# Fitting a nanobody to a YlxR family protein

How can a binder grip a surface where arginine and lysine lie beside cysteine, small nonpolar side chains and exposed backbone? This site on a YlxR family protein from a Chloroflexota bacterium poses that problem.

Target sequence: MRNRHIPQRSCVICGVKTSKRELVRIVMTPERECVVDDTGKRSGRGAYLCRRPGCWDAALKGGRLAAALRGRIEQGDRERLAAFAEGIRADAETAGTTA

Starting nanobody: QVQLVESGGGLVQPGGSLRLSCAASGFDFDNGVMGWYRQAPGKQRELVARFISEGYSIYADSVKGRFTISGDNAKNTVYLQMNSLKPEDTAVYYCNAVGWDPEDPEYGYDYWGQGTQVTVSS

Every structure and binding effect here is computed rather than measured. Numbering is sequential along each chain, not by an antibody scheme, and residues belong to the binder unless marked as the target's. Each step modifies the incumbent, the best design so far, and is compared with it. Substitutions carry forward only where stated.

## Step 1

Problem: Do V98L and E106P leave affinity intact?

Solution: No, predicted affinity drops sharply, and no reliable pose emerges. In the incumbent's CDR3, V98 rests on target G15, while E106 pairs backbones with target S10 and forms a salt bridge with target R25. Proline lacks both charge and a backbone NH, a plausible cause, though leucine may contribute.

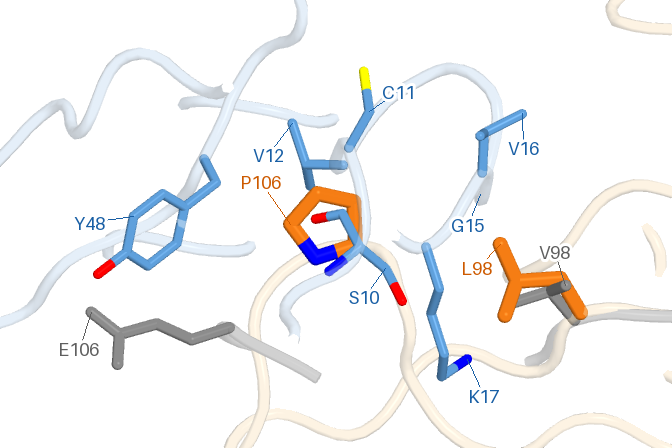
E106P and V98L overlaid on the earlier pose near target S10, G15 and Y48, with old side chains gray, new ones orange and target residues blue. In every panel, a dashed line is a polar contact in that particular model; some don't hold up in repeat predictions, and the text doesn't count them.

## Step 2

Problem: Assess whether Y107G and G108Y damage binding.

Solution: They do; predicted binding suffers. Position 107 loses its light touch on target Q8 and S10. Y108 lies against target R9, S10 and K17, but this apparently cannot replace glycine's backbone hydrogen bonds to the latter two.

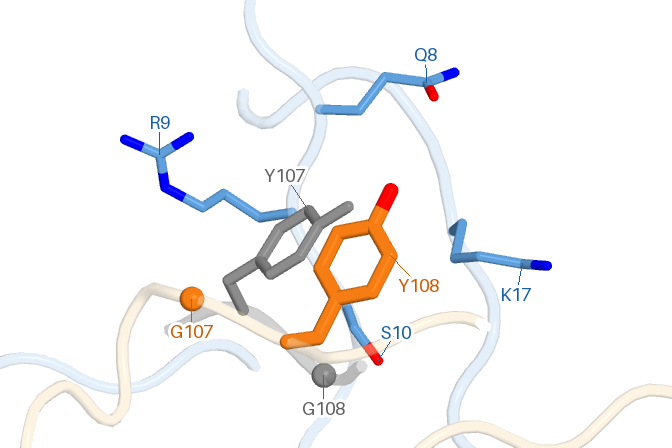
Y107G and G108Y beside target Q8, R9, S10 and K17.

## Step 3

Problem: Explain briefly how I52Y and I58Q change binding.

Solution: They erode predicted binding. In CDR2, Y52 reaches beyond target C14 to I13 and C55, while Q58 only grazes isoleucine's partners, target C14 and R52. Nearby Y56 loses target G54 and C55, perhaps displaced by the new ring.

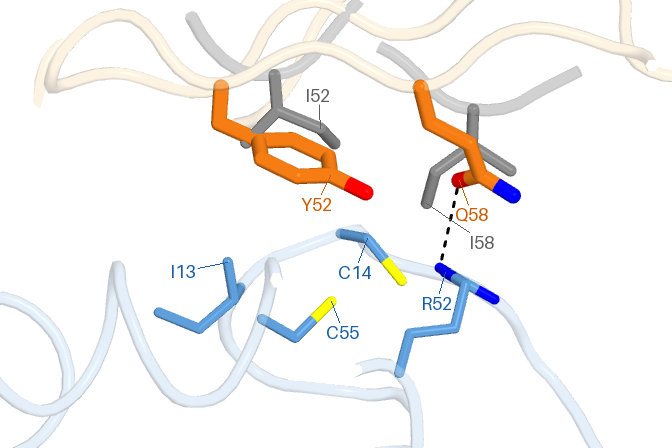
I52Y and I58Q beside target I13, C14, R52 and C55.

## Step 4

Problem: Do I52L and I58V preserve affinity?

Solution: No, modelled affinity drops. L52 meets target I13 and V58 keeps target R52, but both leave target C14, and Y56 again loses its hold. Shape seems to matter here beyond hydrophobicity.

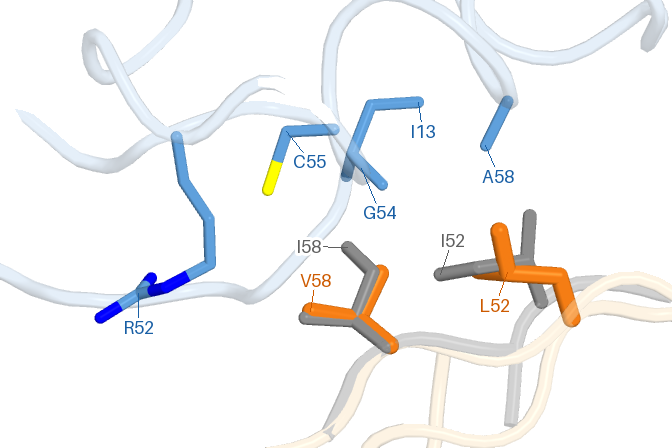
I52L and I58V near target I13 and R52, with the old binder overlaid on the new pose.

## Step 5

Problem: Assess whether G55D and G108S damage binding.

Solution: They don't; predicted binding improves, and both carry forward. Previously unengaged, CDR2 position 55 gains a salt bridge with target K61. S108 hydrogen-bonds to target S10 and K17, as glycine does, and adds backbone pairing with target Q8. Either substitution could explain the gain.

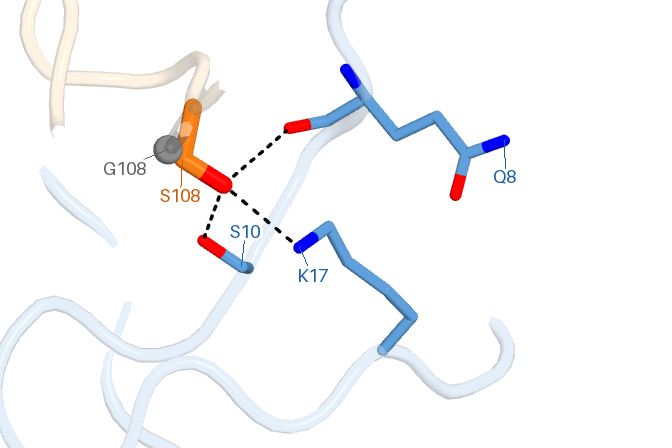
G108S beside target Q8, S10 and K17.

## Step 6

Problem: Explain briefly how P105L and Y107K change binding.

Solution: They leave predicted binding about as is, so the incumbent stays. L105 adds target G46 and A47 to proline's partners, target R45 and A68. K107 gives up tyrosine's contacts with target P7, Q8 and R9, while E106 gains a salt bridge to that arginine. Gains and losses may cancel.

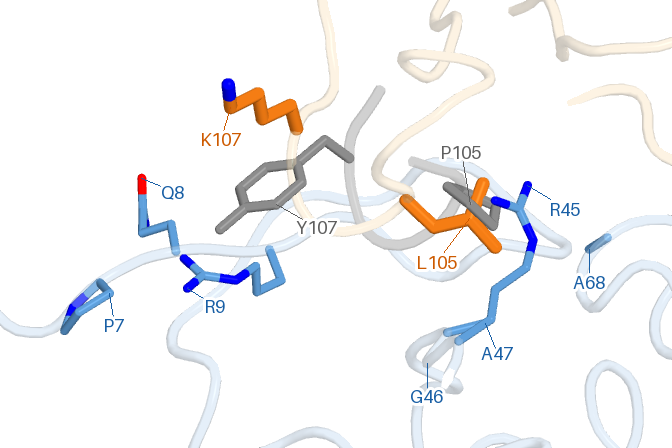
P105L and Y107K with target P7 to R9, R45 to A47, and A68.

## Step 7

Problem: Do Y56L and P105I leave affinity intact?

Solution: No, computed affinity falls steeply. Y56 lies against the target helix at G54 and C55 and hydrogen-bonds to the latter's backbone; leucine, lacking a hydroxyl, merely brushes this region. I105 retains proline's partners, making position 56 the likelier cause.

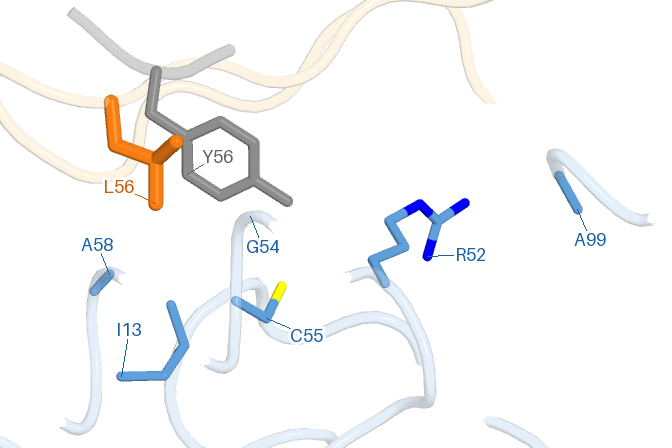
Y56L beside target G54, C55 and A58.

## Step 8

Problem: Assess whether D104S and Y107S damage binding.

Solution: They do; modelled binding suffers. Position 104 loses only a faint touch on target R45. S107 loses tyrosine's hold on target P7, Q8 and R9, and S108 stops pairing with target Q8, suggesting a loosened loop without the compensation of step 6.

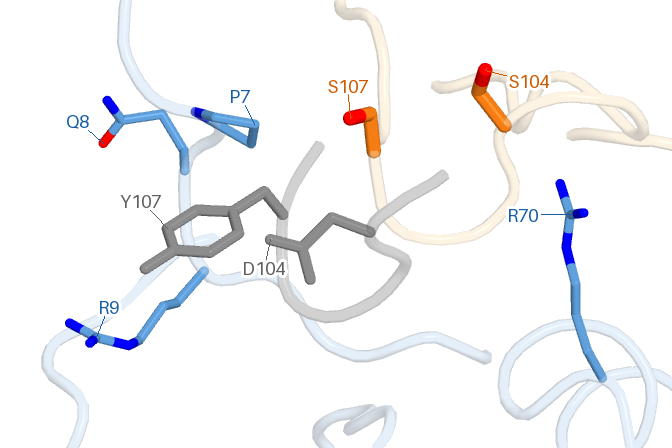
D104S and Y107S with target P7, Q8, R9 and R70.

## Step 9

Problem: Explain briefly how V33I and P105V change binding.

Solution: They weaken predicted binding. In CDR1, I33 firms up valine's slight contact with target I13 and C14. V105 trades target R45 for A47, and W100 loses its hydrogen bond to target S10. These mixed changes offer no clear explanation.

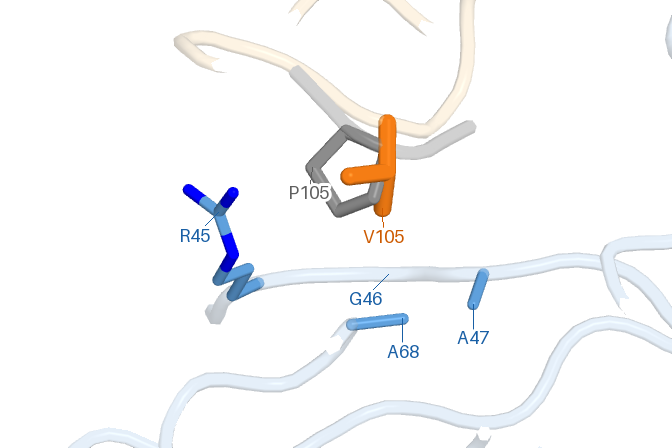
P105V beside target R45, A47 and A68.

## Step 10

Problem: Do E103T and S108E preserve affinity?

Solution: No, predicted affinity drops greatly, and the pose shifts. E108 gains a salt bridge with target K17 but loses backbone pairing with target Q8. Position 103 loses its backbone bond to target R45, and E106 its bridge to target R25. One new charge pair apparently cannot offset this.

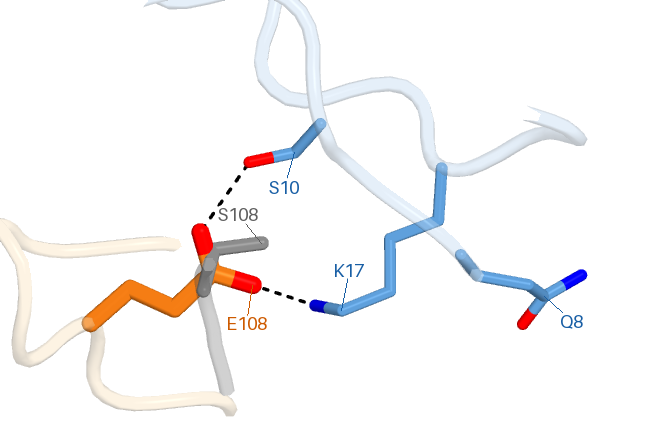
S108E beside target Q8, S10 and K17.

## Step 11

Problem: Assess whether I52S and D110K damage binding.

Solution: They do; predicted binding suffers badly, with no dependable pose. Serine removes the nonpolar bulk that covers target I13 and C14. Lysine replaces the acidic partner of target K17 with a like charge, possibly causing repulsion. Either could be responsible.

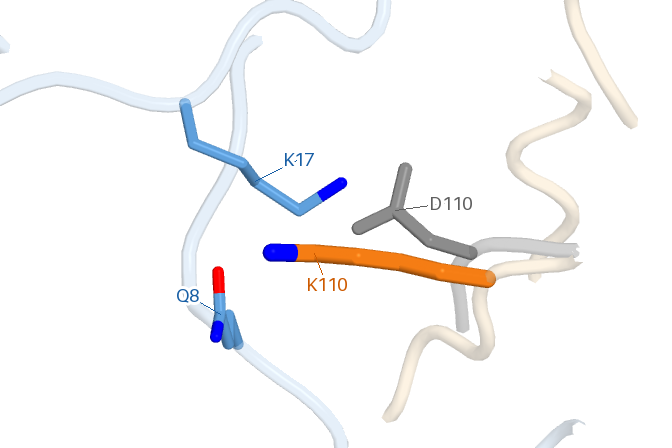
D110K overlaid on the earlier pose near target Q8 and K17.

## Step 12

Problem: Explain briefly how Y56Q and Y111W change binding.

Solution: They severely erode computed binding. Position 111 makes no lasting contact either way. Q56 only skims the target helix and loses the bond to target C55, so polarity alone seems a poor substitute for tyrosine.

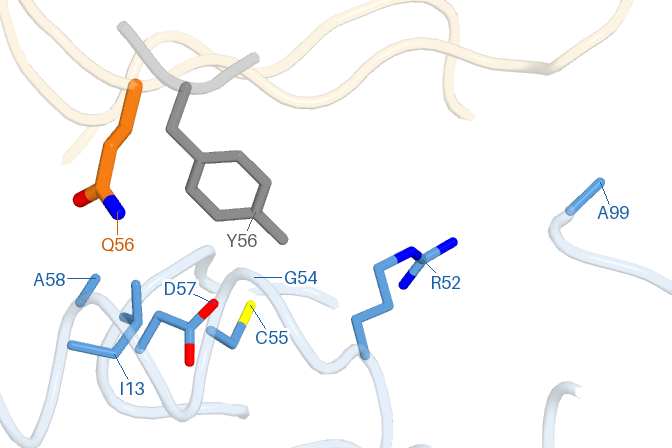
Y56Q beside target G54, C55, D57 and A58.

## Step 13

Problem: Do S108P and Y109K leave affinity intact?

Solution: No, expected affinity drops. Proline, with neither hydroxyl nor backbone NH, touches target S10 but loses serine's hydrogen bonds. K109 abandons tyrosine's contact with target P7. Both losses plausibly count.

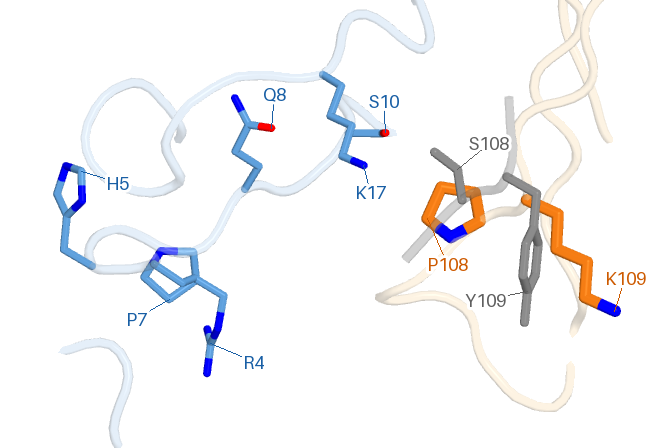
S108P and Y109K with target P7, Q8, S10 and K17.

## Step 14

Problem: Assess whether S108F and Y109H damage binding.

Solution: They do; computed binding suffers. F108 spreads across target Q8, R9, S10 and K17 without serine's hydrogen bonds, and H109 loses target P7. As in step 2, bulk at 108 seems less useful than polar bonding.

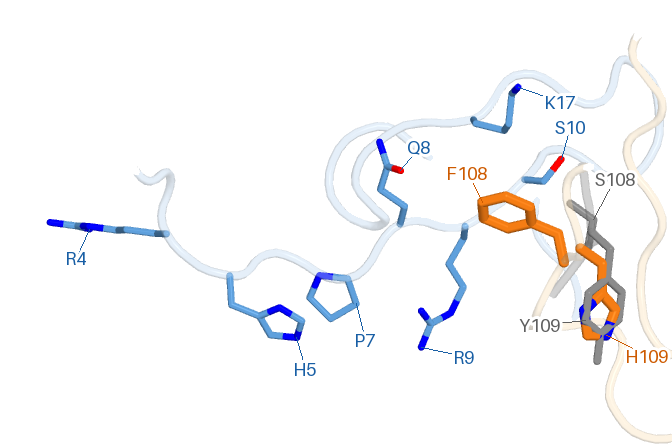
S108F and Y109H with target P7 to S10 and K17.

## Step 15

Problem: Explain briefly how Y56N and Y107F change binding.

Solution: They erode modelled binding. F107 still covers target P7, Q8 and R9 but no longer hydrogen-bonds to the arginine. N56 loses tyrosine's snug fit and bond to target C55, probably a cost, as with leucine and glutamine.

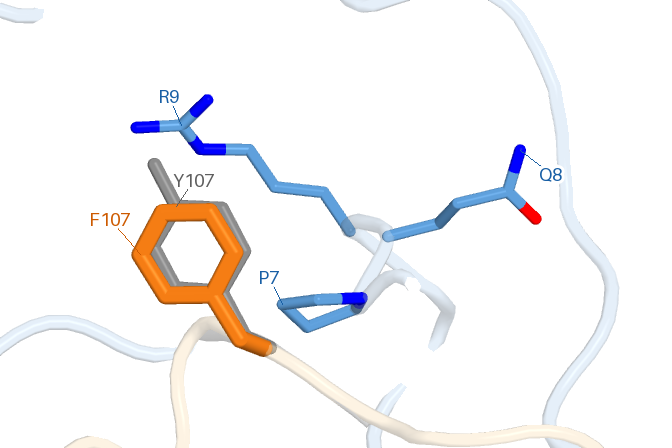
Y107F beside target P7, Q8 and R9.

## Step 16

Problem: Do W100I and P102K leave affinity unchanged?

Solution: No, predicted affinity actually increases, and both carry forward. In CDR3, W100 hydrogen-bonds to target S10 and covers target C11, V12, I13 and G15; I100 keeps only the valine. K102 preserves proline's backbone bonds to target R45 and R70. Meanwhile V33 settles onto target C14, and P105 and E106 onto target A47. The loop may seat better, but the contacts do not clearly explain the gain.

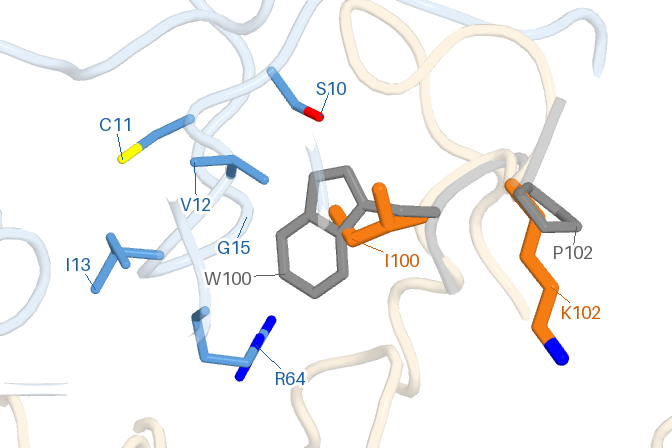
W100I and P102K with target S10 to I13, G15 and R64.

## Step 17

Problem: Assess whether V98I and Y109D damage binding.

Solution: They do; predicted binding suffers. I98 touches target G15 just as valine does, but D109 loses target P7, and P105 and E106 leave target A47. Aromatic rings stack well on proline, which may explain why each replacement of Y109 accompanies a decline.

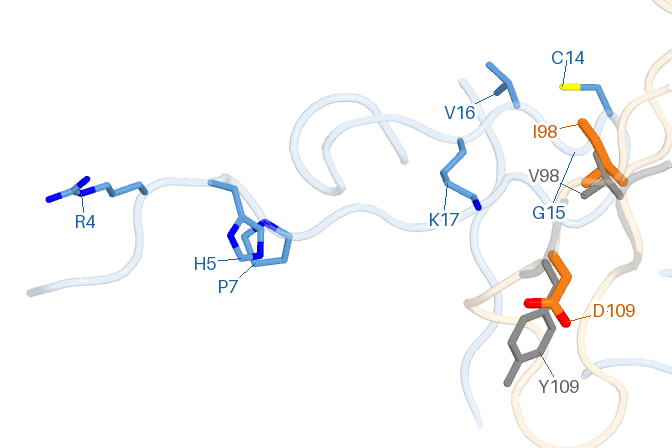
V98I and Y109D with target P7 and G15.

## What this target wants

The best design overall carries G55D, W100I, P102K and G108S. It is predicted to bind better than the start, with a confidently modelled interface.

Final sequence: QVQLVESGGGLVQPGGSLRLSCAASGFDFDNGVMGWYRQAPGKQRELVARFISEDYSIYADSVKGRFTISGDNAKNTVYLQMNSLKPEDTAVYYCNAVGIDKEDPEYSYDYWGQGTQVTVSS

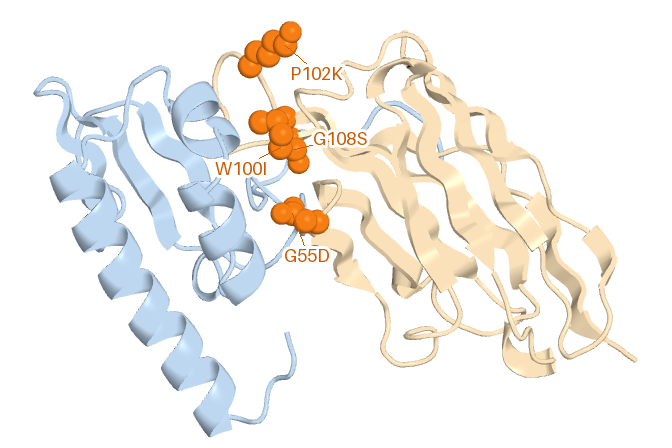
The final complex, with the target pale blue, the binder pale orange and side chains that differ from the start as orange spheres.

Because substitutions come in pairs, preferences at single positions are inferences. In CDR2, the predictions favor isoleucines at 52 and 58 around target C14, whose backbone R50 also bonds, and tyrosine at 56 against the target helix. The salt bridge from D55 is absent from the final interface, so its value is uncertain.

In CDR3, they favor acidic E103, E106 and D110 facing target R70, R25 and K17, respectively. Backbone bonds from 102, 103, 106 and a small, polar S108 anchor the loop, while tyrosines at 107 and 109 cover the stretch around target P7. Isoleucine suffices at 100 alongside K102.

The predictions argue against replacing Y56 or Y109, reshaping the CDR2 isoleucines, putting proline at 106 or 108, enlarging 108, or reversing the charge at 110.